The starting design is a nanobody that sits against the β-strands of an arrestin-like N-terminal domain-containing protein from Thermoplasmata, using all three CDR loops and part of its framework. The structures here are computer models, so every effect on binding is a prediction rather than a measurement.

Target sequence: MGLFGAQKIVLNLERYDYKPGDTIKGTVTLQLKKPINARRLEVGLIGRKIQQQSGIRVGMSSSPYKSGYQKTTEYRTIYDFRIPLGVEQEYLAGLFPFKIKIPTTILQGEVLPEGGVAADVNVPKALGGVPSRIEWMIVARLDVPLKLDVSASQKIALS

Starting nanobody: QVQLQESGGGLVQAGGSLRLSCAASGSTSDIDAMGWYRQAPGKEREQVAGITDSGTKFYADSVKGRFTISRDNDTVYLQMNSLKPEDTAVYYCAAMFNYFSSAEGNKTYWGQGTQVTVSS

The predicted pose of the binder on its target:
């Protein structure tokens, strides 16, 4: 159970550790305080590559006051597969089961260049890049026009 | 294809009880969830209760503590206790199927509905 009152959409998974080829099974539960008109309810498997560029002498950091160690974090979506759970309608409350099949090839994705071009302009190569990692998550989202979306996410392990 | 047949509706006085049944027939082996929706005159259809194939249950706040959903094979039941006039609606059984990879997403099949009327 997460924070009371802060959750308007609840995402539950049967488990949190997966391998390529597995099926992710879970539910999205809505318990809104007031009805919301939304274009759809969706759930998706999202993979983001996270790379931190570290440097002692400051690269493209926005801070002018530093001396010593700095980090610049880059995020890149490398996998984004979403399915609709509900069409355009007024949403208030409901239970929405889902299944998402993880492709057997999902971990054979592209390797992105370390450090990125813009982040490396002023950073010495002798400092090297920090190893990149992929953060995997399930995201449920109520797509609300002209407003912040109502969403929930859950990290998963995929190895 | 799935066909859903509701039964158990009717007229009841406030404070009373009714038990709805919904029998699913046809290609039922892959039903991922079943549930009950209701629609009152002039209002949108709303889900009031649901149950997954793993037994996870859902209740809307408006009925929590008064309604109980249960399932026996391909039949789902809704026990409705302490009924109020605002529970008056057509109640629809629904069966949901998940599809893995298509833009179709969930597929929902509906029954024809059964009237519940709660008098003051």
């Amino acid at each position: 159970m997460g924070l009371f009152g802060a959750q308007k959409i609840v995402l539950n998974l049967e488990r949190y550790d997966y391998k390529p080829g597995d099926t992710i099974k879970g539910t999205v539960t809505l318990q809104l305080k007031k009805p919301i008109n939304a274009r759809r309810l969706e759930v998706g498997l999202i993979g983001r590559k996270i790379q931190q560029q570290s440097g002692i002498r400051v690269g493209m950091s926005s801070s002018p006051y530093k001396s010593g160690y700095q980090k610049t974090t880059e995020y890149r979506t490398i996998y984004d597969f979403r399915i609709p759970l509900g069409v355009e309608q007024e949403y208030l409350a409901g239970l929405f089961p889902f299944k998402i099949k993880i492709p057997t090839t999902i971990l054979q994705g592209e390797v992105l260049p370390e450090g990125g071009v813009a982040a490396d302009v002023n950073v010495p190569k002798a400092l090297g890049g920090v190893p990149s990692r992929i953060e995997w998550m399930i995201v449920a989202r109520l797509d609300v026009p002209l407003k912040l979306d109502v969403s929930a996410s859950q990290k998963i392990a995929l190895s | 294809q799935v066909q859903l047949q509701e039964s158990g509706g009717g007229l009841v006085q406030a404070g009373g009880s009714l038990r709805l049944s919904c029998a699913a027939s046809g290609s039922t082996s892959d039903i991922d969830a079943m549930g009950w929706y209701r629609q009152a005159p002039g209002k949108e259809r709303e889900q009031v209760a649901g149950i997954t194939d793993s037994g996870t249950k859902f209740y809307a706040d408006s009925v929590k503590g008064r309604f109980t959903i249960s399932r026996d094979n391909d039949t789902v039941y809704l026990q409705m206790n302490s009924l109020k006039p605002e529970d008056t609606a057509v109640y629809y059984c629904a069966a949901m199927f998940n599809y893995f990879s298509s833009a179709e997403g969930n597929k929902t099949y509906w029954g024809q509905g059964t009237q519940v009327t709660v008098s003051s």

Numbering runs sequentially along each chain, not by an antibody scheme. The binder's D32, A33, M96 and N98 gather around target P97, whose backbone forms hydrogen bonds with binder N98 and N106. Binder F58 lies against target T29, A93, G94 and L95, and binder F100 against target T23, K99 and K101. Salt bridges join binder D32 to target K99 and binder D53 to target K25.

Each mutant is made from the best design so far, called the parent, and compared with it. All substitutions are in the binder.

What happens when T56L and F58E are made together in CDR2?

Result: The mutant ranks far lower than the parent. Binder T56 has no lasting contact to lose, but F58 covers target T29 and A93 to L95. The mutant cannot be placed reliably on the target, so its contacts are unknown. A charged glutamate is probably a poor replacement for an aromatic ring on this uncharged patch, though T56L may contribute.

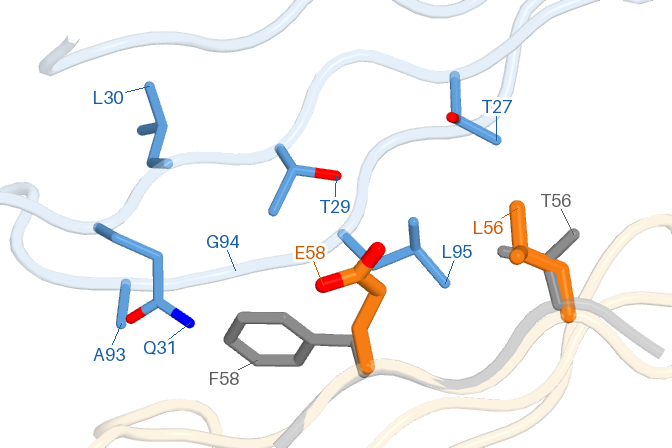
F58E and T56L laid onto the parent's pose near target T29, Q31 and A93 to L95, with old side chains gray, new ones orange and target residues blue. These views use one predicted model apiece and draw its polar contacts as dashes; the description keeps to bonds found in a majority of the models.

How does the design fare with D32A in CDR1 and S102W in CDR3?

Result: It comes out behind in the prediction. Alanine still touches target P97 but cannot form the aspartate's salt bridge to target K99. Tryptophan rests against target F81, I83 and E114, whereas serine only grazes I83 and P84. The added surface may fail to make up for the lost charge pair, but the two effects are not separated.

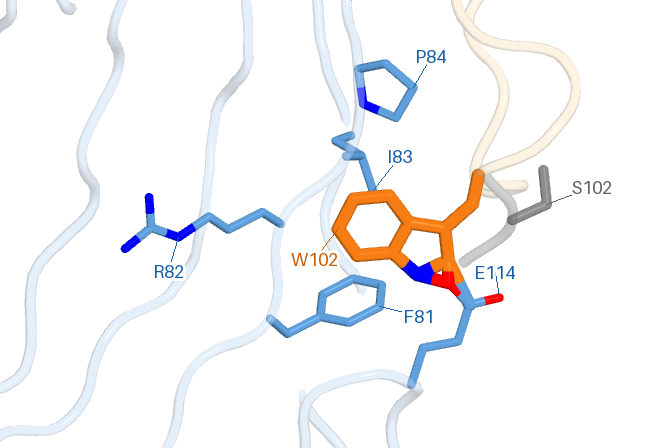
S102W beside target F81, I83, P84 and E114.

What does F58V do on its own?

Result: The calculation strongly disfavors it, and no dependable pose emerges. Valine is hydrophobic but much shorter than phenylalanine. This suggests that the target patch of T29, A93, G94 and L95 needs the ring's reach or flat face, and that nonpolar character alone is insufficient.

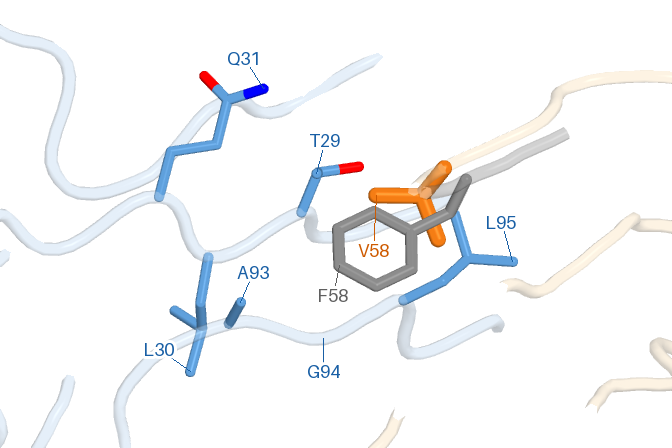
F58V with target T29, Q31 and A93 to L95.

What follows from pairing N98A with A103P in CDR3?

Result: This mutant ranks higher and becomes the parent. Binder A98 gives up the asparagine's hydrogen bond to the target P97 backbone but stays against target P97, F98 and K99. Binder P103 brushes target P84, where alanine had no regular contact, and binder D32 gains a salt bridge to target K25. A smaller residue at 98 may seat the loop better, or proline may stiffen it, but neither substitution can be credited alone.

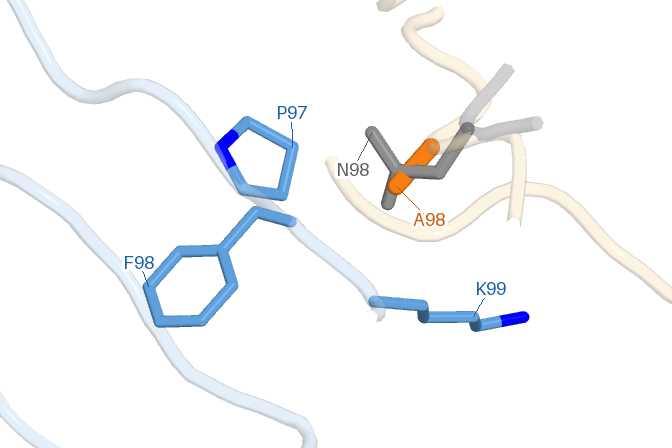
N98A beside target P97, F98 and K99.

How does D32S compare with this parent?

Result: It is expected to reduce affinity. Serine keeps the contact with target P97 but loses the salt bridges to target K25 and K99, and binder A98 also slips away from that K99. Since serine is still small and polar, the negative charge is the likely missing ingredient.

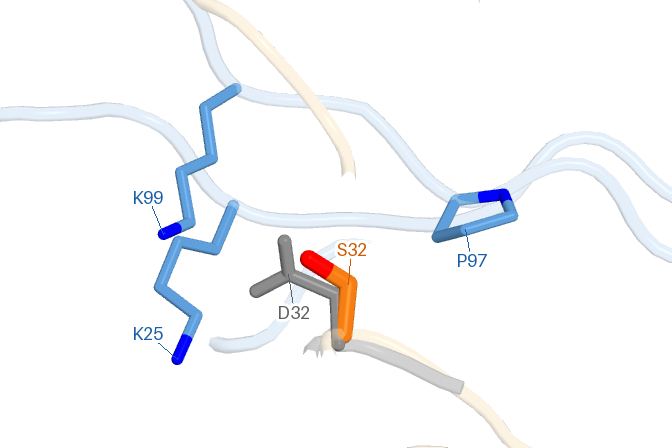
D32S with target K25, P97 and K99.

And if D32G is combined with G105S in CDR3?

Result: The pair comes out far behind in the prediction. Glycine at 32 forms neither salt bridge and hardly reaches target P97, while serine at 105 loses a faint contact with target P84. Binder N106 shifts its hydrogen bond from the backbone of target P97 to that of P84, and the backbone of binder D61 loses its bond to target Q31. Lost charge and altered loop shapes may both play a part.

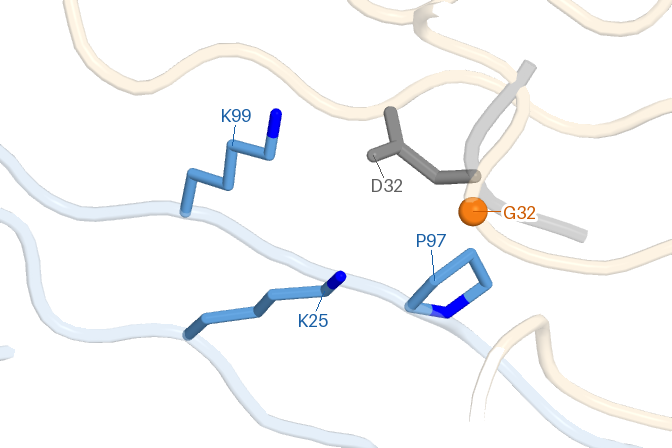
D32G with target K25, P97 and K99.

What is the effect of a positive charge introduced by S102K?

Result: The ranking is about the same, and the parent stays. Lysine, like serine, only skims target P84, so the charge seems to find no partner. Binder D32 loses its bridge to target K25 at no evident cost, perhaps because the one to target K99 remains.

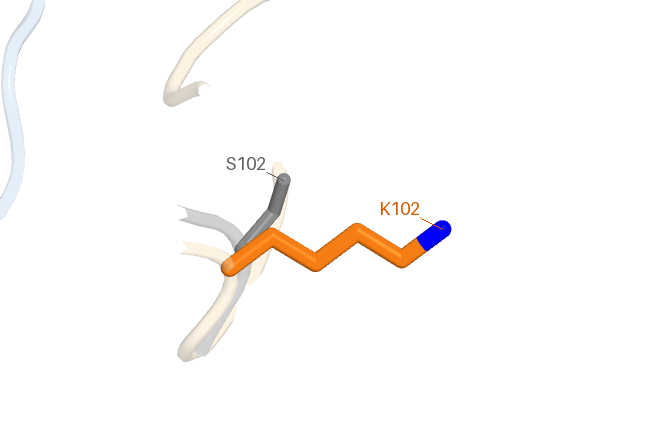
S102K, with no target residue near enough to be drawn.

Where does S54L in CDR2 leave the design?

Result: It is roughly level with the parent and is not kept. Serine scarcely meets target E14, whereas leucine lies against both E14 and K25. Meanwhile, binder D53 is no longer close to the like charge of target E14, and binder D61 loses its backbone hydrogen bond to target Q31. These changes may cancel, or a nonpolar side chain may gain little from charged neighbors.

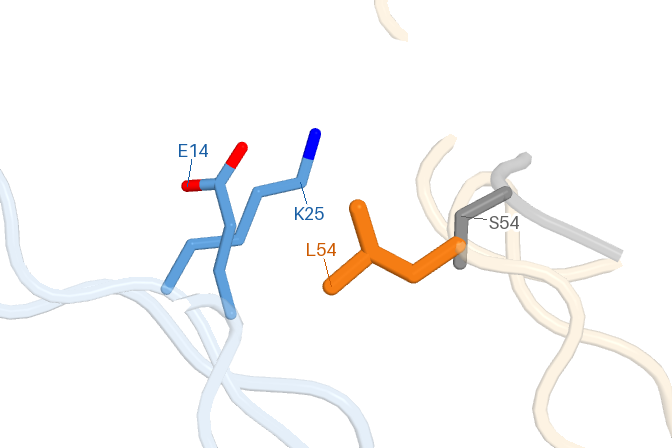
S54L next to target E14 and K25.

What does Y99L do in CDR3?

Result: It is expected to enhance affinity and is carried forward with N98A and A103P. Tyrosine and leucine both make only glancing contact with target I83 and K99. Binder D32 loses its bridge to target K99 while keeping the one to K25. The contacts do not explain the improvement.

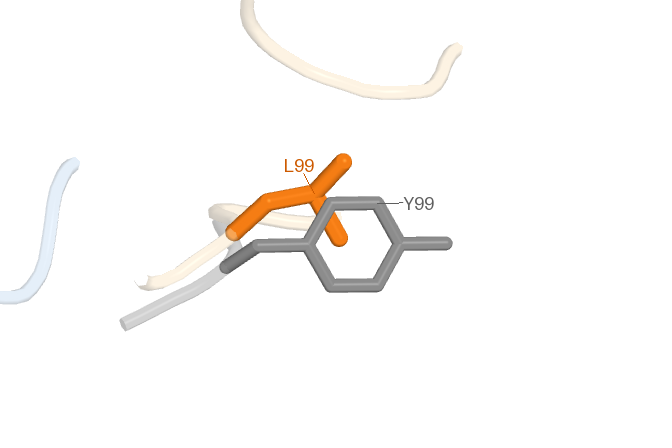
Y99L, with no target residue close enough to show.

How does the nearby substitution F97V fare?

Result: The prediction hardly moves, so the parent is retained. Neither side chain at binder position 97 holds a contact with the target, which may be why the change in size is tolerated. A new hydrogen bond from the backbone of binder A98 to target K99 brings no clear advantage.

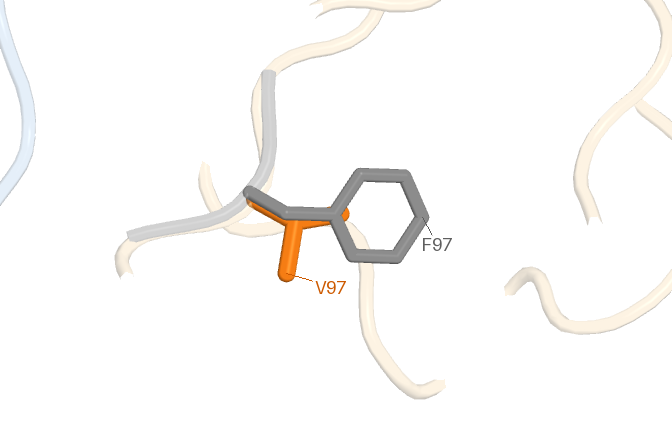
F97V, with no target residue within drawing range.

What if CDR3 takes two isoleucines, A98I and N106I?

Result: The calculation disfavors the combination. Binder I98 touches target P97, F98 and K99, as alanine does, while I106 trades a hydrogen bond to the target backbone for packing against target F96 and P97. Elsewhere, binder F100 loses contact with target T23 and I100, binder D32 switches from target K25 to K99, and binder S54 gains a hydrogen bond to target E14. Extra bulk at 98 may displace the loop, although this mutant cannot show which substitution is responsible.

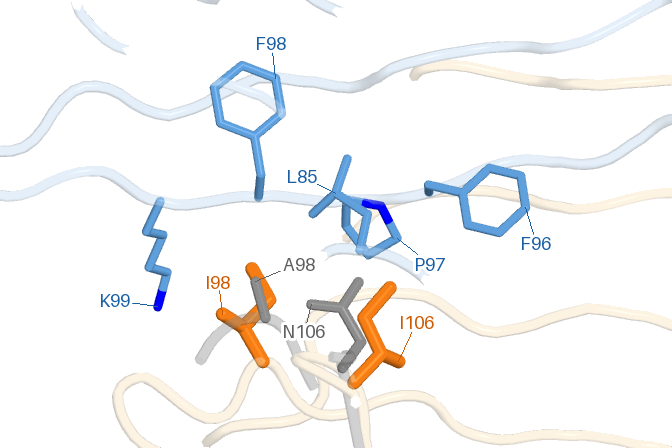
A98I and N106I with target L85 and F96 to K99.

What does A98V do by itself?

Result: The mutant ranks lower. Valine meets the same target residues as alanine, but binder D32 and A33 both lose their packing against target P97, and D32 again swaps target K25 for K99. A larger side chain here probably props the binder away from the strand, a reading that also fits the asparagine and isoleucine designs.

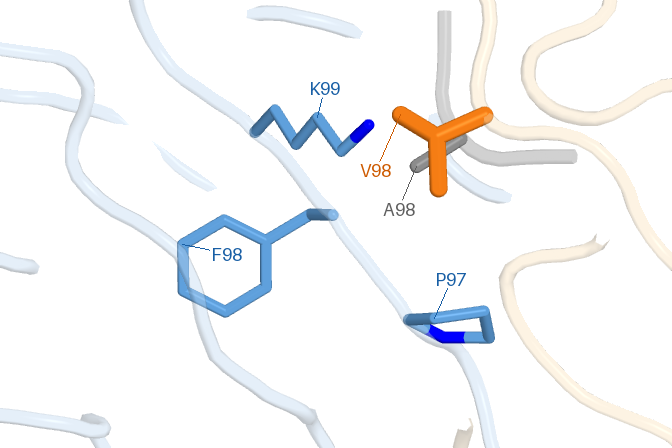
A98V beside target P97, F98 and K99.

How do L99Q and S102R perform together?

Result: They leave the ranking essentially unchanged and are not adopted. Glutamine, like leucine, only grazes target I83 and K99, and arginine does no more than serine at target P84. Both positions appear to lie at the rim of the interface, where polar side chains can remain in water.

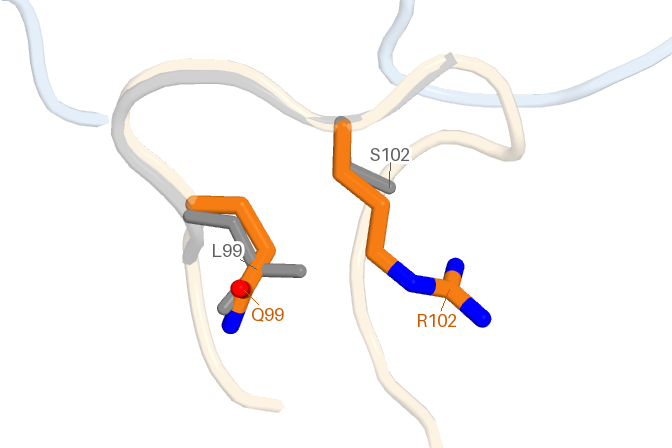
L99Q and S102R, with no target residue near enough to appear.

What comes of F100L in CDR3?

Result: The calculation has no clear preference, and the parent stands. Leucine keeps the contacts with target K99, I100 and K101 but loses T23. Binder D32 regains its bridge to target K99, while binder N106 loses its hydrogen bond to target P97. The ring at binder position 100 therefore seems dispensable.

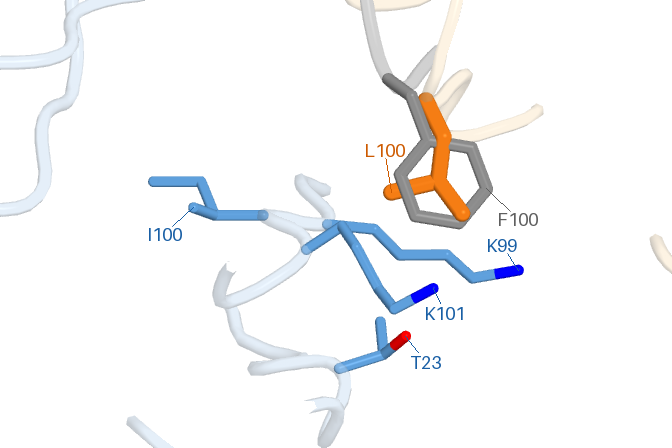
F100L with target T23, K99, I100 and K101.

What happens with D32K in CDR1 and Y59D in CDR2?

Result: Predicted affinity falls sharply, and the model finds no trustworthy placement. In the parent, binder D32 pairs with target K25, and the backbone of binder Y59 bonds to target Q31. A lysine facing target K25 and K99 would plausibly be repelled, in keeping with the other losses of D32, but a cost from Y59D cannot be excluded.

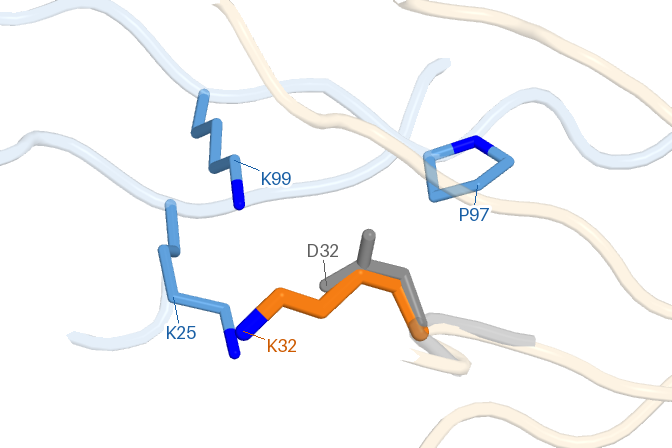
D32K laid onto the parent's pose near target K25, P97 and K99.

How does the combination of F100V and N106L compare?

Result: It comes out ahead in the prediction, and both substitutions are kept. Binder V100 still touches target K99 and K101 but gives up T23 and I100. Binder L106 replaces the asparagine's hydrogen bond with packing against target L85, F96 and P97. Binder G105 gains a backbone-to-backbone hydrogen bond with target P84, binder D32 bridges to target K99, and binder D53 is no longer near target E14. Leucine covering a nonpolar patch is a plausible source of the gain, though neither substitution is tested alone.

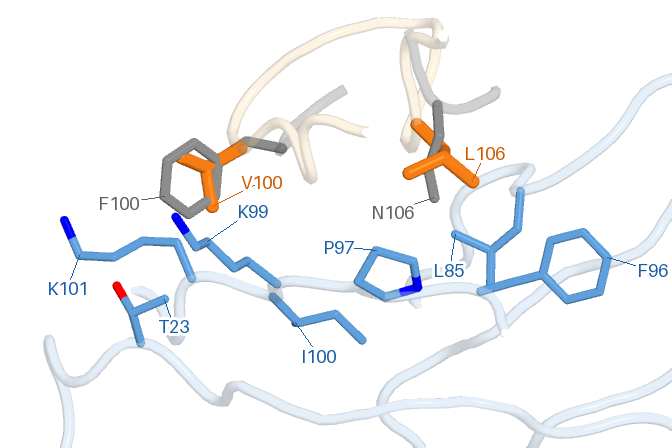
F100V and N106L with target T23, L85, F96, P97 and K99 to K101.

The best design overall carries N98A, Y99L, F100V, A103P and N106L, all in CDR3. It ranks far higher than the starting design, and its interface is predicted with confidence.

Final nanobody: QVQLQESGGGLVQAGGSLRLSCAASGSTSDIDAMGWYRQAPGKEREQVAGITDSGTKFYADSVKGRFTISRDNDTVYLQMNSLKPEDTAVYYCAAMFALVSSPEGLKTYWGQGTQVTVSS

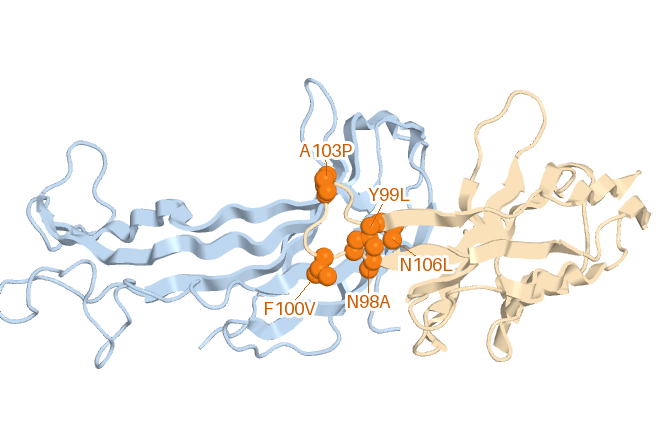
The whole final complex, with the target pale blue, the binder pale orange and side chains that differ from the start as orange spheres.

Against this target, the predictions favor a binder that fits closely along the strand from A93 to K99. On the binder, they favor a broad aromatic side chain at 58, covering target T29 and A93 to L95, and an aspartate at 32 within reach of target K25 or K99. Binder A33 and M96 around target P97, the bond from binder Q47 to the target L95 backbone, and the bridge from binder D53 to target K25 appear in both the starting and final designs, though no substitution tests them.

In CDR3, the calculation prefers a small alanine at 98 and, on the evidence of paired substitutions only, proline at 103 and leucine at 106 against target L85, F96 and P97. A modest nonpolar side chain appears sufficient at binder position 100. Leucine ranks above tyrosine at binder position 99 for no visible reason, and the changes tried at 54, 97 and 102 bring no predicted gain. The predictions argue against shrinking or charging binder F58, removing or reversing the charge of D32, and adding bulk at A98.